Q: The target is acylphosphatase from Pseudoduganella: MAIRLIIEGTVQGVGFRHALATEATALGLDGWVCNRRDGTVEACLRGPQDQVEALAAWSRHGPPGARVTGLTRTVADDGEIAGNGFHIAATR

The starting binder is a nanobody, numbered sequentially along its chain: QVQLVESGGGLVQAGGSLRLSCAASGLTFSRSALGWFRQAPGKEREFVAAITFLGLTFYADSVKGRFTISRDNSKNTQYLQMNSLKPEDTAVYYCAAGRAGRYYLPESYDYWGQGTQVTVSS

The two are predicted to dock like this:
Amino acid sequence: MAIRLIIEGTVQGVGFRHALATEATALGLDGWVCNRRDGTVEACLRGPQDQVEALAAWSRHGPPGARVTGLTRTVADDGEIAGNGFHIAATR
Amino acid sequence: QVQLVESGGGLVQAGGSLRLSCAASGLTFSRSALGWFRQAPGKEREFVAAITFLGLTFYADSVKGRFTISRDNSKNTQYLQMNSLKPEDTAVYYCAAGRAGRYYLPESYDYWGQGTQVTVSS
């Protein structure tokens, strides 16, 4: 299962990318997370459906200090996630 | 020295409830992935429940809706609340802790308790 998330709100500068990447790595998911210059956080997650869905559900609230006002979920192509592992990608 | 000690097992009638506890020493649960596994006679150890670093919970399909994993970091203890117990839940229950990559695999956990027997009679 591969999905893309666009996470809106007070979501940058609150540890969102770090928390998501740490958990995704611990779950053995593939993909990436980055800040976007419009103030959102974008993530692509690939892995078992239950783990991807659980992390997506957590992203509706994020870490302490975050205020999520919107979450857009779309299907992601496997080509958008190159290789194995999970990393924090450059701001775009 | 890391030590995990389970308690709360016992004999219970079908439909009943038990709460298992697992207390740790030498390991800080707040920085660990935590799990429960069980093993019935003649079977391999199977995954029951896990709670991750972020507090996400995962359950085997056979126990979803009946079992709840939780932790109390102030007491360095994790719990498994088992409701609506069935005879097929009869097993030795083990708590586990470590850095879990794949939380449903026993090899993802570095530390294990000695186990506590749960017996569910019809």

A: All structures and binding effects here are computed predictions, not measurements.

Q: The first design is Arg102Tyr, in the binder's CDR3, where the arginine only grazes target Ala26. What happens?

A: Predicted affinity is lower. The variant has no reliable modelled pose, so contacts cannot explain why, and the starting sequence remains the parent.

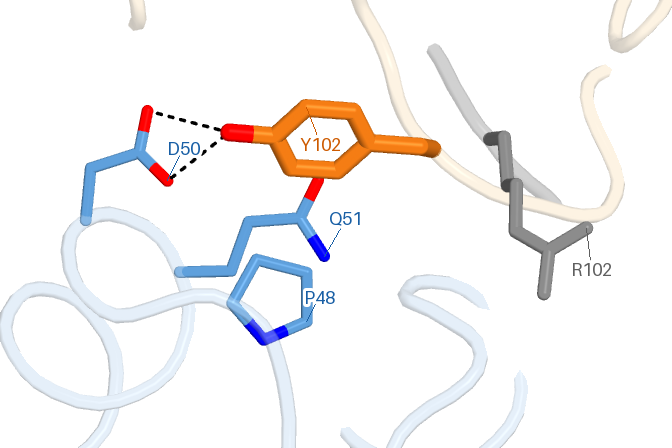
Arg102Tyr with target Pro48, Asp50 and Gln51, showing the old side chain in gray, the new one in orange and target residues in blue. Only one of the repeated predictions is pictured each time, with dashes for its possible hydrogen bonds; the text follows the consensus of the predictions, so the two can differ.

Q: What about Leu54Ile/Leu105Ser? In CDR2, Leu54 rests against target Ala19, Glu23 and Trp58, while the binder's Leu105 makes no lasting contact.

A: The pair is predicted to be damaging, and no clear binding arrangement emerges. Position 54 is the likelier cause because it touches the target, but this design cannot separate the substitutions.

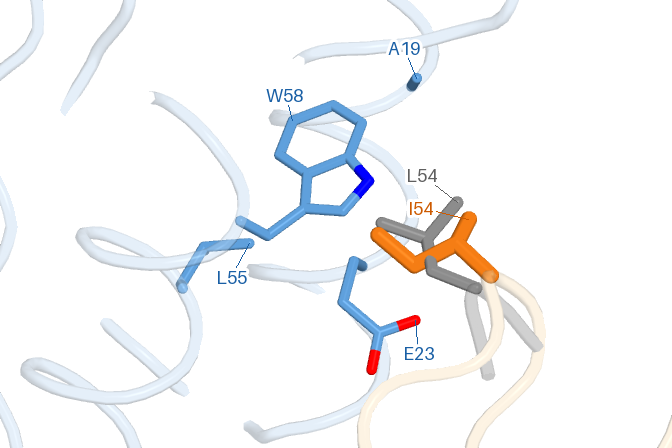
Leu54Ile with target Ala19, Glu23, Leu55 and Trp58.

Q: Leu56, also in CDR2, lies against Glu23, Ala54 and Leu55 on the target's helices. How does Leu56Pro fare?

A: It is expected to be a weaker binder, with its placement uncertain. Proline has less reach than leucine and restricts the backbone, so it may both remove packing and bend the loop.

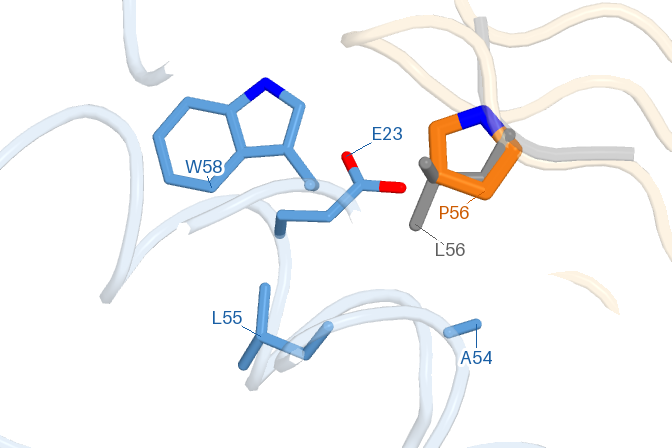
Leu56Pro with target Glu23, Ala54, Leu55 and Trp58.

Q: Thr52 in CDR2 touches target Glu23 and forms a hydrogen bond with it. What does Thr52Val do?

A: Predicted affinity is lower, and the new contacts are unresolved. Valine has nearly the shape of threonine but carries a methyl in place of the hydroxyl, which suggests that the hydrogen bond matters.

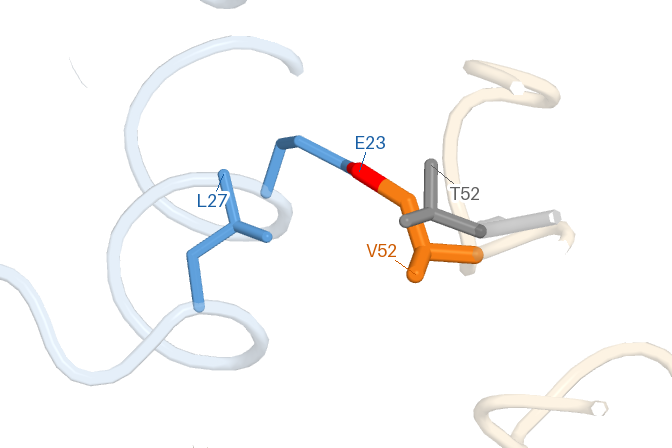
Thr52Val with target Glu23 and Leu27.

Q: And Leu54Ile alone, at the leucine that meets target Ala19, Glu23 and Trp58?

A: It is predicted to be damaging even without the change at binder position 105. There is no dependable pose to inspect, but since both side chains are hydrophobic and equal in size, isoleucine's branch next to the backbone probably fits less well.

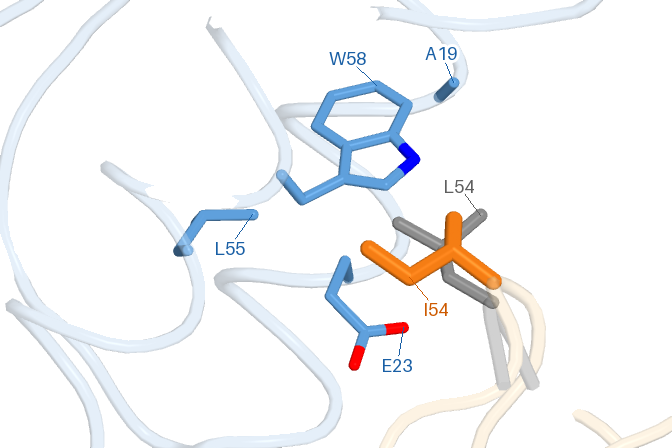
Leu54Ile beside target Ala19, Glu23, Leu55 and Trp58.

Q: Phe53Asn/Leu56Asn changes two CDR2 residues. Phe53 sits on target Ala26, and Leu56 on target Glu23, Ala54 and Leu55. What is the result?

A: A weaker binder is expected, with no settled position on the target. Small polar amides are plausibly poor partners for this largely nonpolar surface, although neither substitution can be blamed individually.

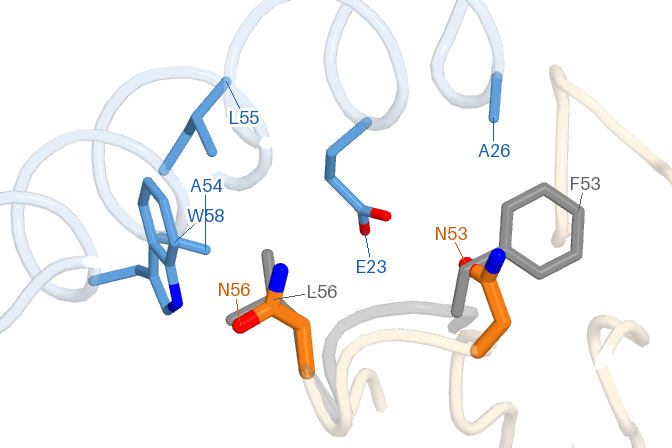
Phe53Asn/Leu56Asn overlaid on the parent's pose, with target Glu23, Ala26, Ala54, Leu55 and Trp58.

Q: What about Leu56Pro/Tyr104Trp? It replaces the same helix-facing leucine, along with a CDR3 tyrosine that brushes target Gln51.

A: Predicted affinity is lower, and the binding geometry is unclear. The proline was already unfavorable alone and may account for this. Tryptophan does not rescue it, but its own effect is unknown.

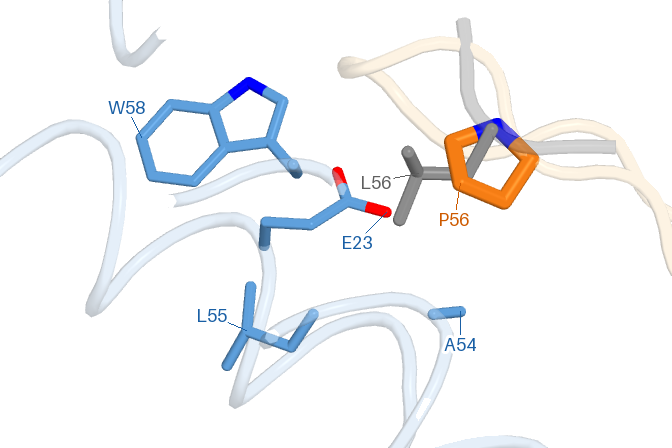
Leu56Pro beside target Glu23, Ala54, Leu55 and Trp58.

Q: Thr52Ser/Phe53Leu alters the residue that hydrogen-bonds to target Glu23 and the one resting on target Ala26. How does it compare?

A: Predicted affinity is higher, and this design becomes the parent. Ser52 keeps the hydrogen bond, while Leu53 lightly touches target Thr22, Glu23 and Ala26. Together with the valine result, this fits a need for a hydroxyl at binder position 52. The smaller side chains may let the loop settle more comfortably, but the credit belongs to the pair.

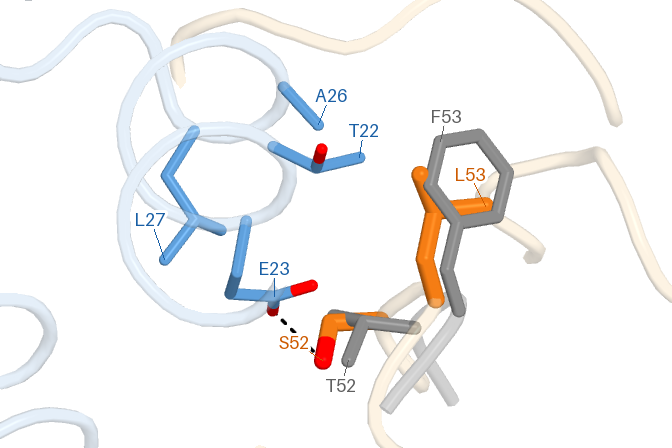
Thr52Ser/Phe53Leu with target Thr22, Glu23, Ala26 and Leu27.

Q: In this parent's CDR3, Tyr103 hydrogen-bonds to target Asp50 and leans on target Gln51, while Glu107 has no consistent contact. What does Tyr103Val/Glu107Ser do?

A: It is predicted to be advantageous, and both substitutions are carried forward. Val103 gives up the bond to Asp50, but stays against Gln51 and gains a backbone hydrogen bond to it. Ser107 has no regular partner either. A compact residue at 103 may bring the binder's backbone closer, though removing the charge at 107 could also contribute.

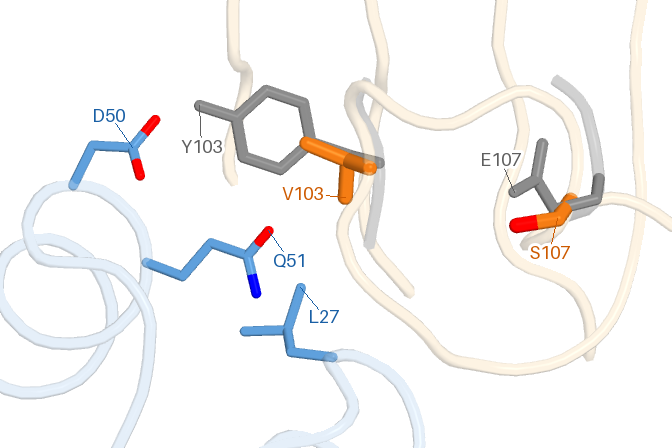
Tyr103Val/Glu107Ser with target Leu27, Asp50 and Gln51.

Q: The binder's Arg102 now lies against target Pro48. What does Arg102Tyr do in this background?

A: Predicted affinity is much higher, making this the new parent. Tyr102 contacts both Gly28 and Pro48 in the target's loops, where a flat ring probably suits the exposed glycine backbone and the proline ring. The same substitution was unfavorable in the starting sequence, so its value appears to depend on the intervening changes, perhaps the smaller neighbor at 103.

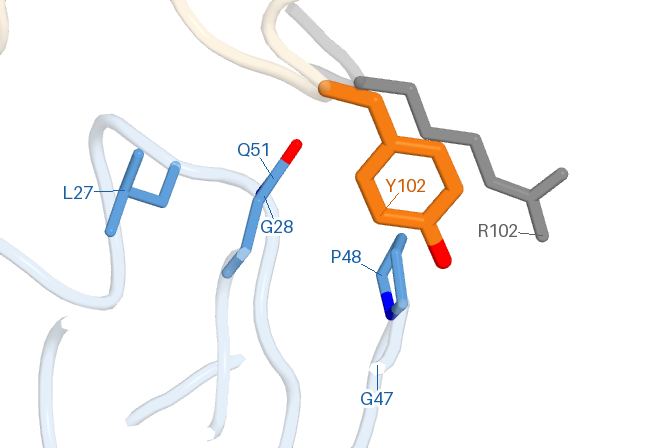
Arg102Tyr with target Leu27, Gly28, Gly47, Pro48 and Gln51.

Q: Arg99 in CDR3 makes only glancing contact with target Ala26. How does Arg99Met fare?

A: It is predicted to be severely damaging, and the nanobody cannot be placed reliably. So slight a contact does not explain the loss. The arginine might support the loop's shape or supply a useful charge.

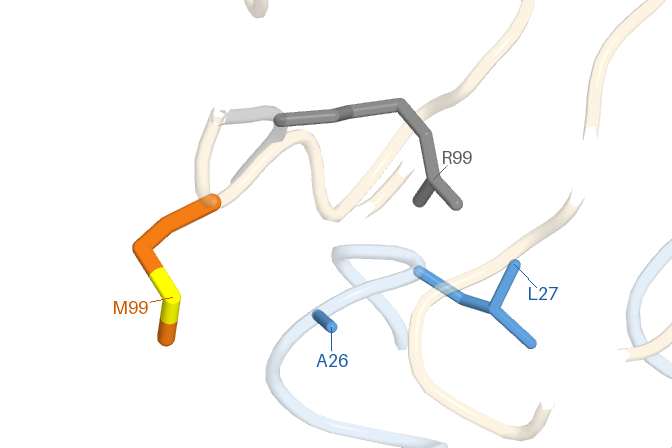
Arg99Met overlaid on the parent's pose, with target Ala26 and Leu27.

Q: What about Tyr102Lys/Val103Asn? The tyrosine covers target Gly28 and Pro48, and the valine meets target Gln51 through packing and a backbone hydrogen bond.

A: This is expected to be a much weaker binder. Lys102 merely skims target Leu27, and Asn103 hydrogen-bonds to Gln51 without packing against it. The loss of close packing across the two positions is a likely cause.

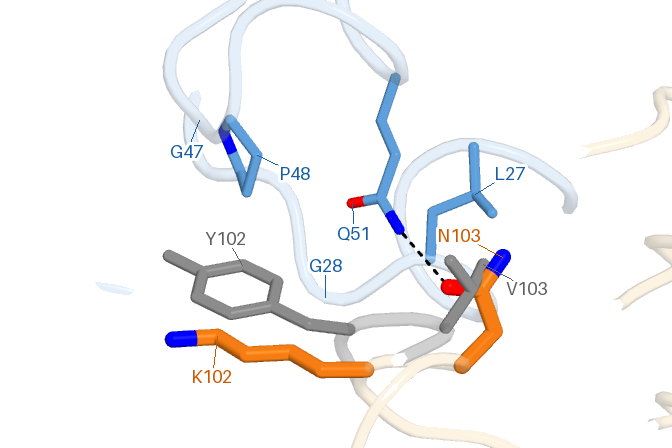
Tyr102Lys/Val103Asn with target Leu27, Gly28, Gly47, Pro48 and Gln51.

Q: And Tyr102Gly, changing only the residue over target Gly28 and Pro48?

A: Predicted affinity is far lower. Gly102 makes faint contact with target Leu27 and Gly28. Elsewhere, binder Val103 loses its packing and backbone bond with target Gln51, and binder Leu56 leaves target Trp58. A new hydrogen bond from binder Tyr104 to target Asp50 does not compensate. Tyr102 therefore seems to steady the interface beyond its own patch.

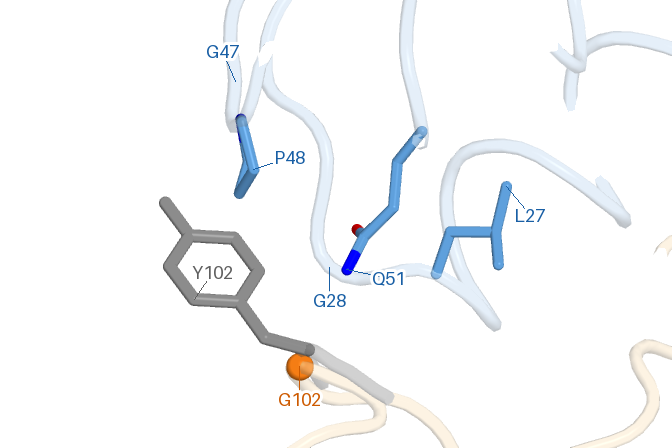
Tyr102Gly with target Leu27, Gly28, Gly47, Pro48 and Gln51.

Q: Tyr102Arg/Val103Tyr restores the starting residues at the positions touching target Gly28, Pro48 and Gln51. What follows?

A: The pair is predicted to be strongly damaging. Arg102 touches target Pro48 and hydrogen-bonds to the backbone of target Leu27. Tyr103 bonds to target Asp50 and lies against it and Gln51. Binder Leu56 gains contact with target Glu23, but binder Tyr104 loses Pro48. The parent's fit apparently matters more than these new hydrogen bonds.

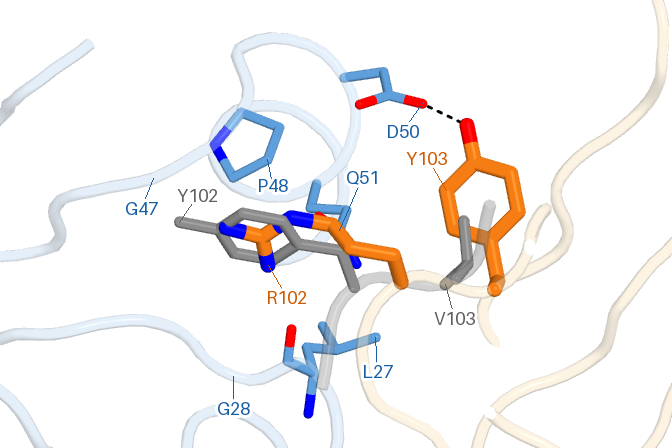
Tyr102Arg/Val103Tyr with target Leu27, Gly28, Pro48, Asp50 and Gln51.

Q: In the parent's CDR2, Leu56 sits against target Ala54 and Trp58. What does Leu56Tyr do?

A: A much weaker binder is expected, with no trustworthy pose. Tyrosine may be too bulky or too polar at this helix face. The proline and asparagine designs are also consistent with a preference for leucine's shape and nonpolar character.

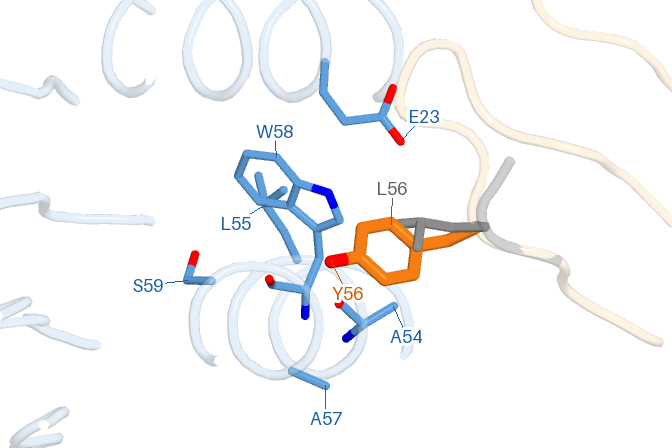
Leu56Tyr overlaid on the parent's pose, with target Glu23, Ala54, Leu55 and Trp58.

Q: The binder's Leu53 now rests on target Ala26 and makes a backbone hydrogen bond to target Glu23. How about Leu53His?

A: Predicted affinity is much lower, and histidine's contacts cannot be assigned. Its polar ring is probably a poorer match than leucine for the alanine's methyl group.

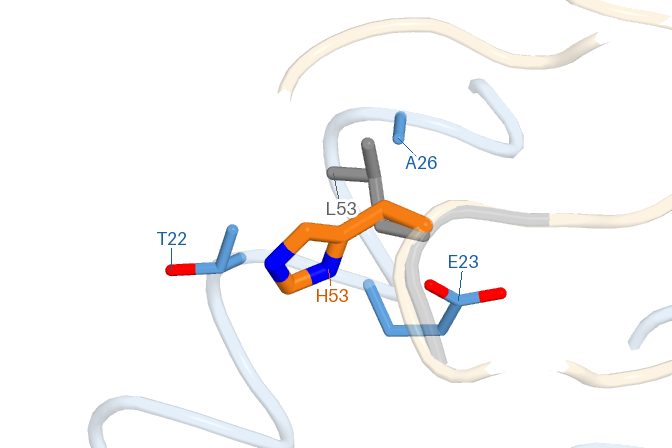
Leu53His with target Thr22, Glu23 and Ala26.

Q: Tyr102Phe removes just the hydroxyl from the ring on target Gly28 and Pro48. What is the prediction?

A: The substitution is predicted to be highly damaging, leaving the binding mode uncertain. An aromatic ring alone thus seems insufficient. The parent shows no hydrogen bond from that hydroxyl to the target, so the contacts do not explain its importance.

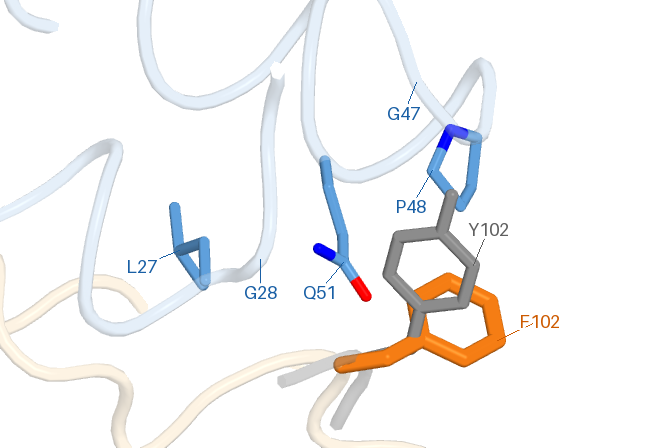
Tyr102Phe overlaid on the parent's pose, with target Leu27, Gly28, Gly47, Pro48 and Gln51.

Q: What about Phe58Asn/Gly101Trp? Phe58 in CDR2 contacts target Leu27, Gln51 and Ala54, and Gly101 in CDR3 shares a backbone-to-backbone hydrogen bond with target Ala26.

A: Predicted affinity is far lower, with no well-defined complex. Asparagine may forfeit the ring's packing, and tryptophan may crowd a close backbone approach. Either or both could be responsible.

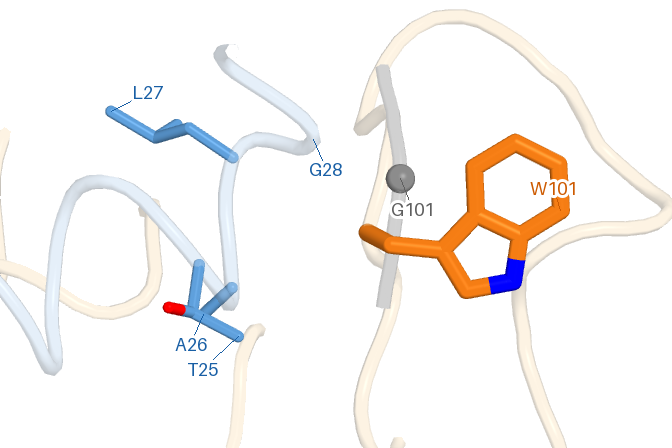
Gly101Trp overlaid on the parent's pose, with target Thr25, Ala26, Leu27 and Gly28.

Q: Gly55Asp/Val103Tyr changes a CDR2 glycine with no persistent contact and the valine that engages target Gln51. How does it fare?

A: It is expected to be a much weaker binder. Asp55 finds no steady partner. Tyr103 keeps the packing and backbone bond with Gln51 and adds packing and a hydrogen bond with target Asp50, while binder Tyr104 loses target Pro48. The larger residue may displace its neighbor, a loss also seen with Tyr102Arg/Val103Tyr, but aspartate could equally strain CDR2.

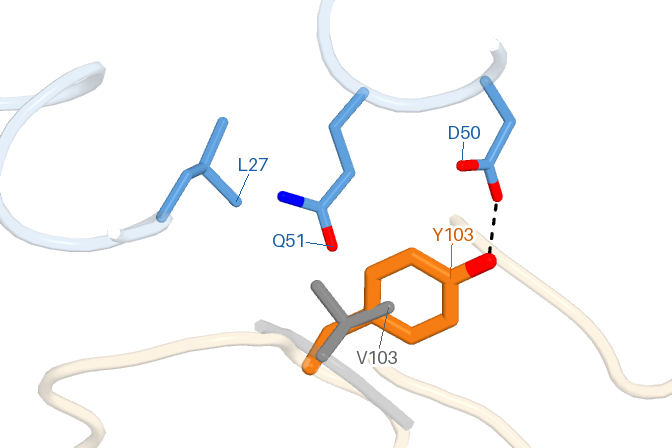
Val103Tyr with target Leu27, Asp50 and Gln51.

Q: Which design is best overall?

A: It is the parent carrying Thr52Ser/Phe53Leu/Arg102Tyr/Tyr103Val/Glu107Ser, with a confidently modelled interface and far higher predicted affinity than the start.

Its sequence is: QVQLVESGGGLVQAGGSLRLSCAASGLTFSRSALGWFRQAPGKEREFVAAISLLGLTFYADSVKGRFTISRDNSKNTQYLQMNSLKPEDTAVYYCAAGRAGYVYLPSSYDYWGQGTQVTVSS

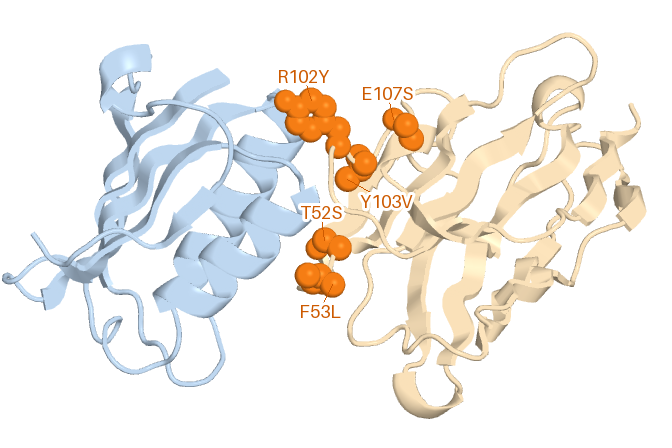
The final complex, with the target pale blue, the binder pale orange and side chains that differ from the start as orange spheres.

Q: What does this target want from a binder?

A: Against the target's helices, the predictions favor a hydroxyl at binder position 52 to hydrogen-bond with target Glu23, and nonpolar side chains nearby. Leucines at 53, 54 and 56 together cover target Ala26, Ala54 and Trp58, and the first two also make backbone hydrogen bonds to Glu23. Binder Phe58 lies on target Leu27, Gln51 and Ala54.

In CDR3, they favor tyrosine specifically at 102, over target Gly28 and Pro48, in a background that includes the compact Val103 against target Gln51. Binder Gly101 bonds to the backbone of target Ala26, binder Tyr104 adds contact with Pro48, and Arg99 is worth keeping despite its slight contact. The case for binder positions 58, 101, 103 and 104 is less direct, since they change only in pairs.

The predictions argue against polar replacements in the nonpolar CDR2 patch, isoleucine at 54, proline or tyrosine at 56, and trading CDR3 packing for extra side-chain hydrogen bonds. They also favor revisiting a rejected substitution once its neighbors have changed.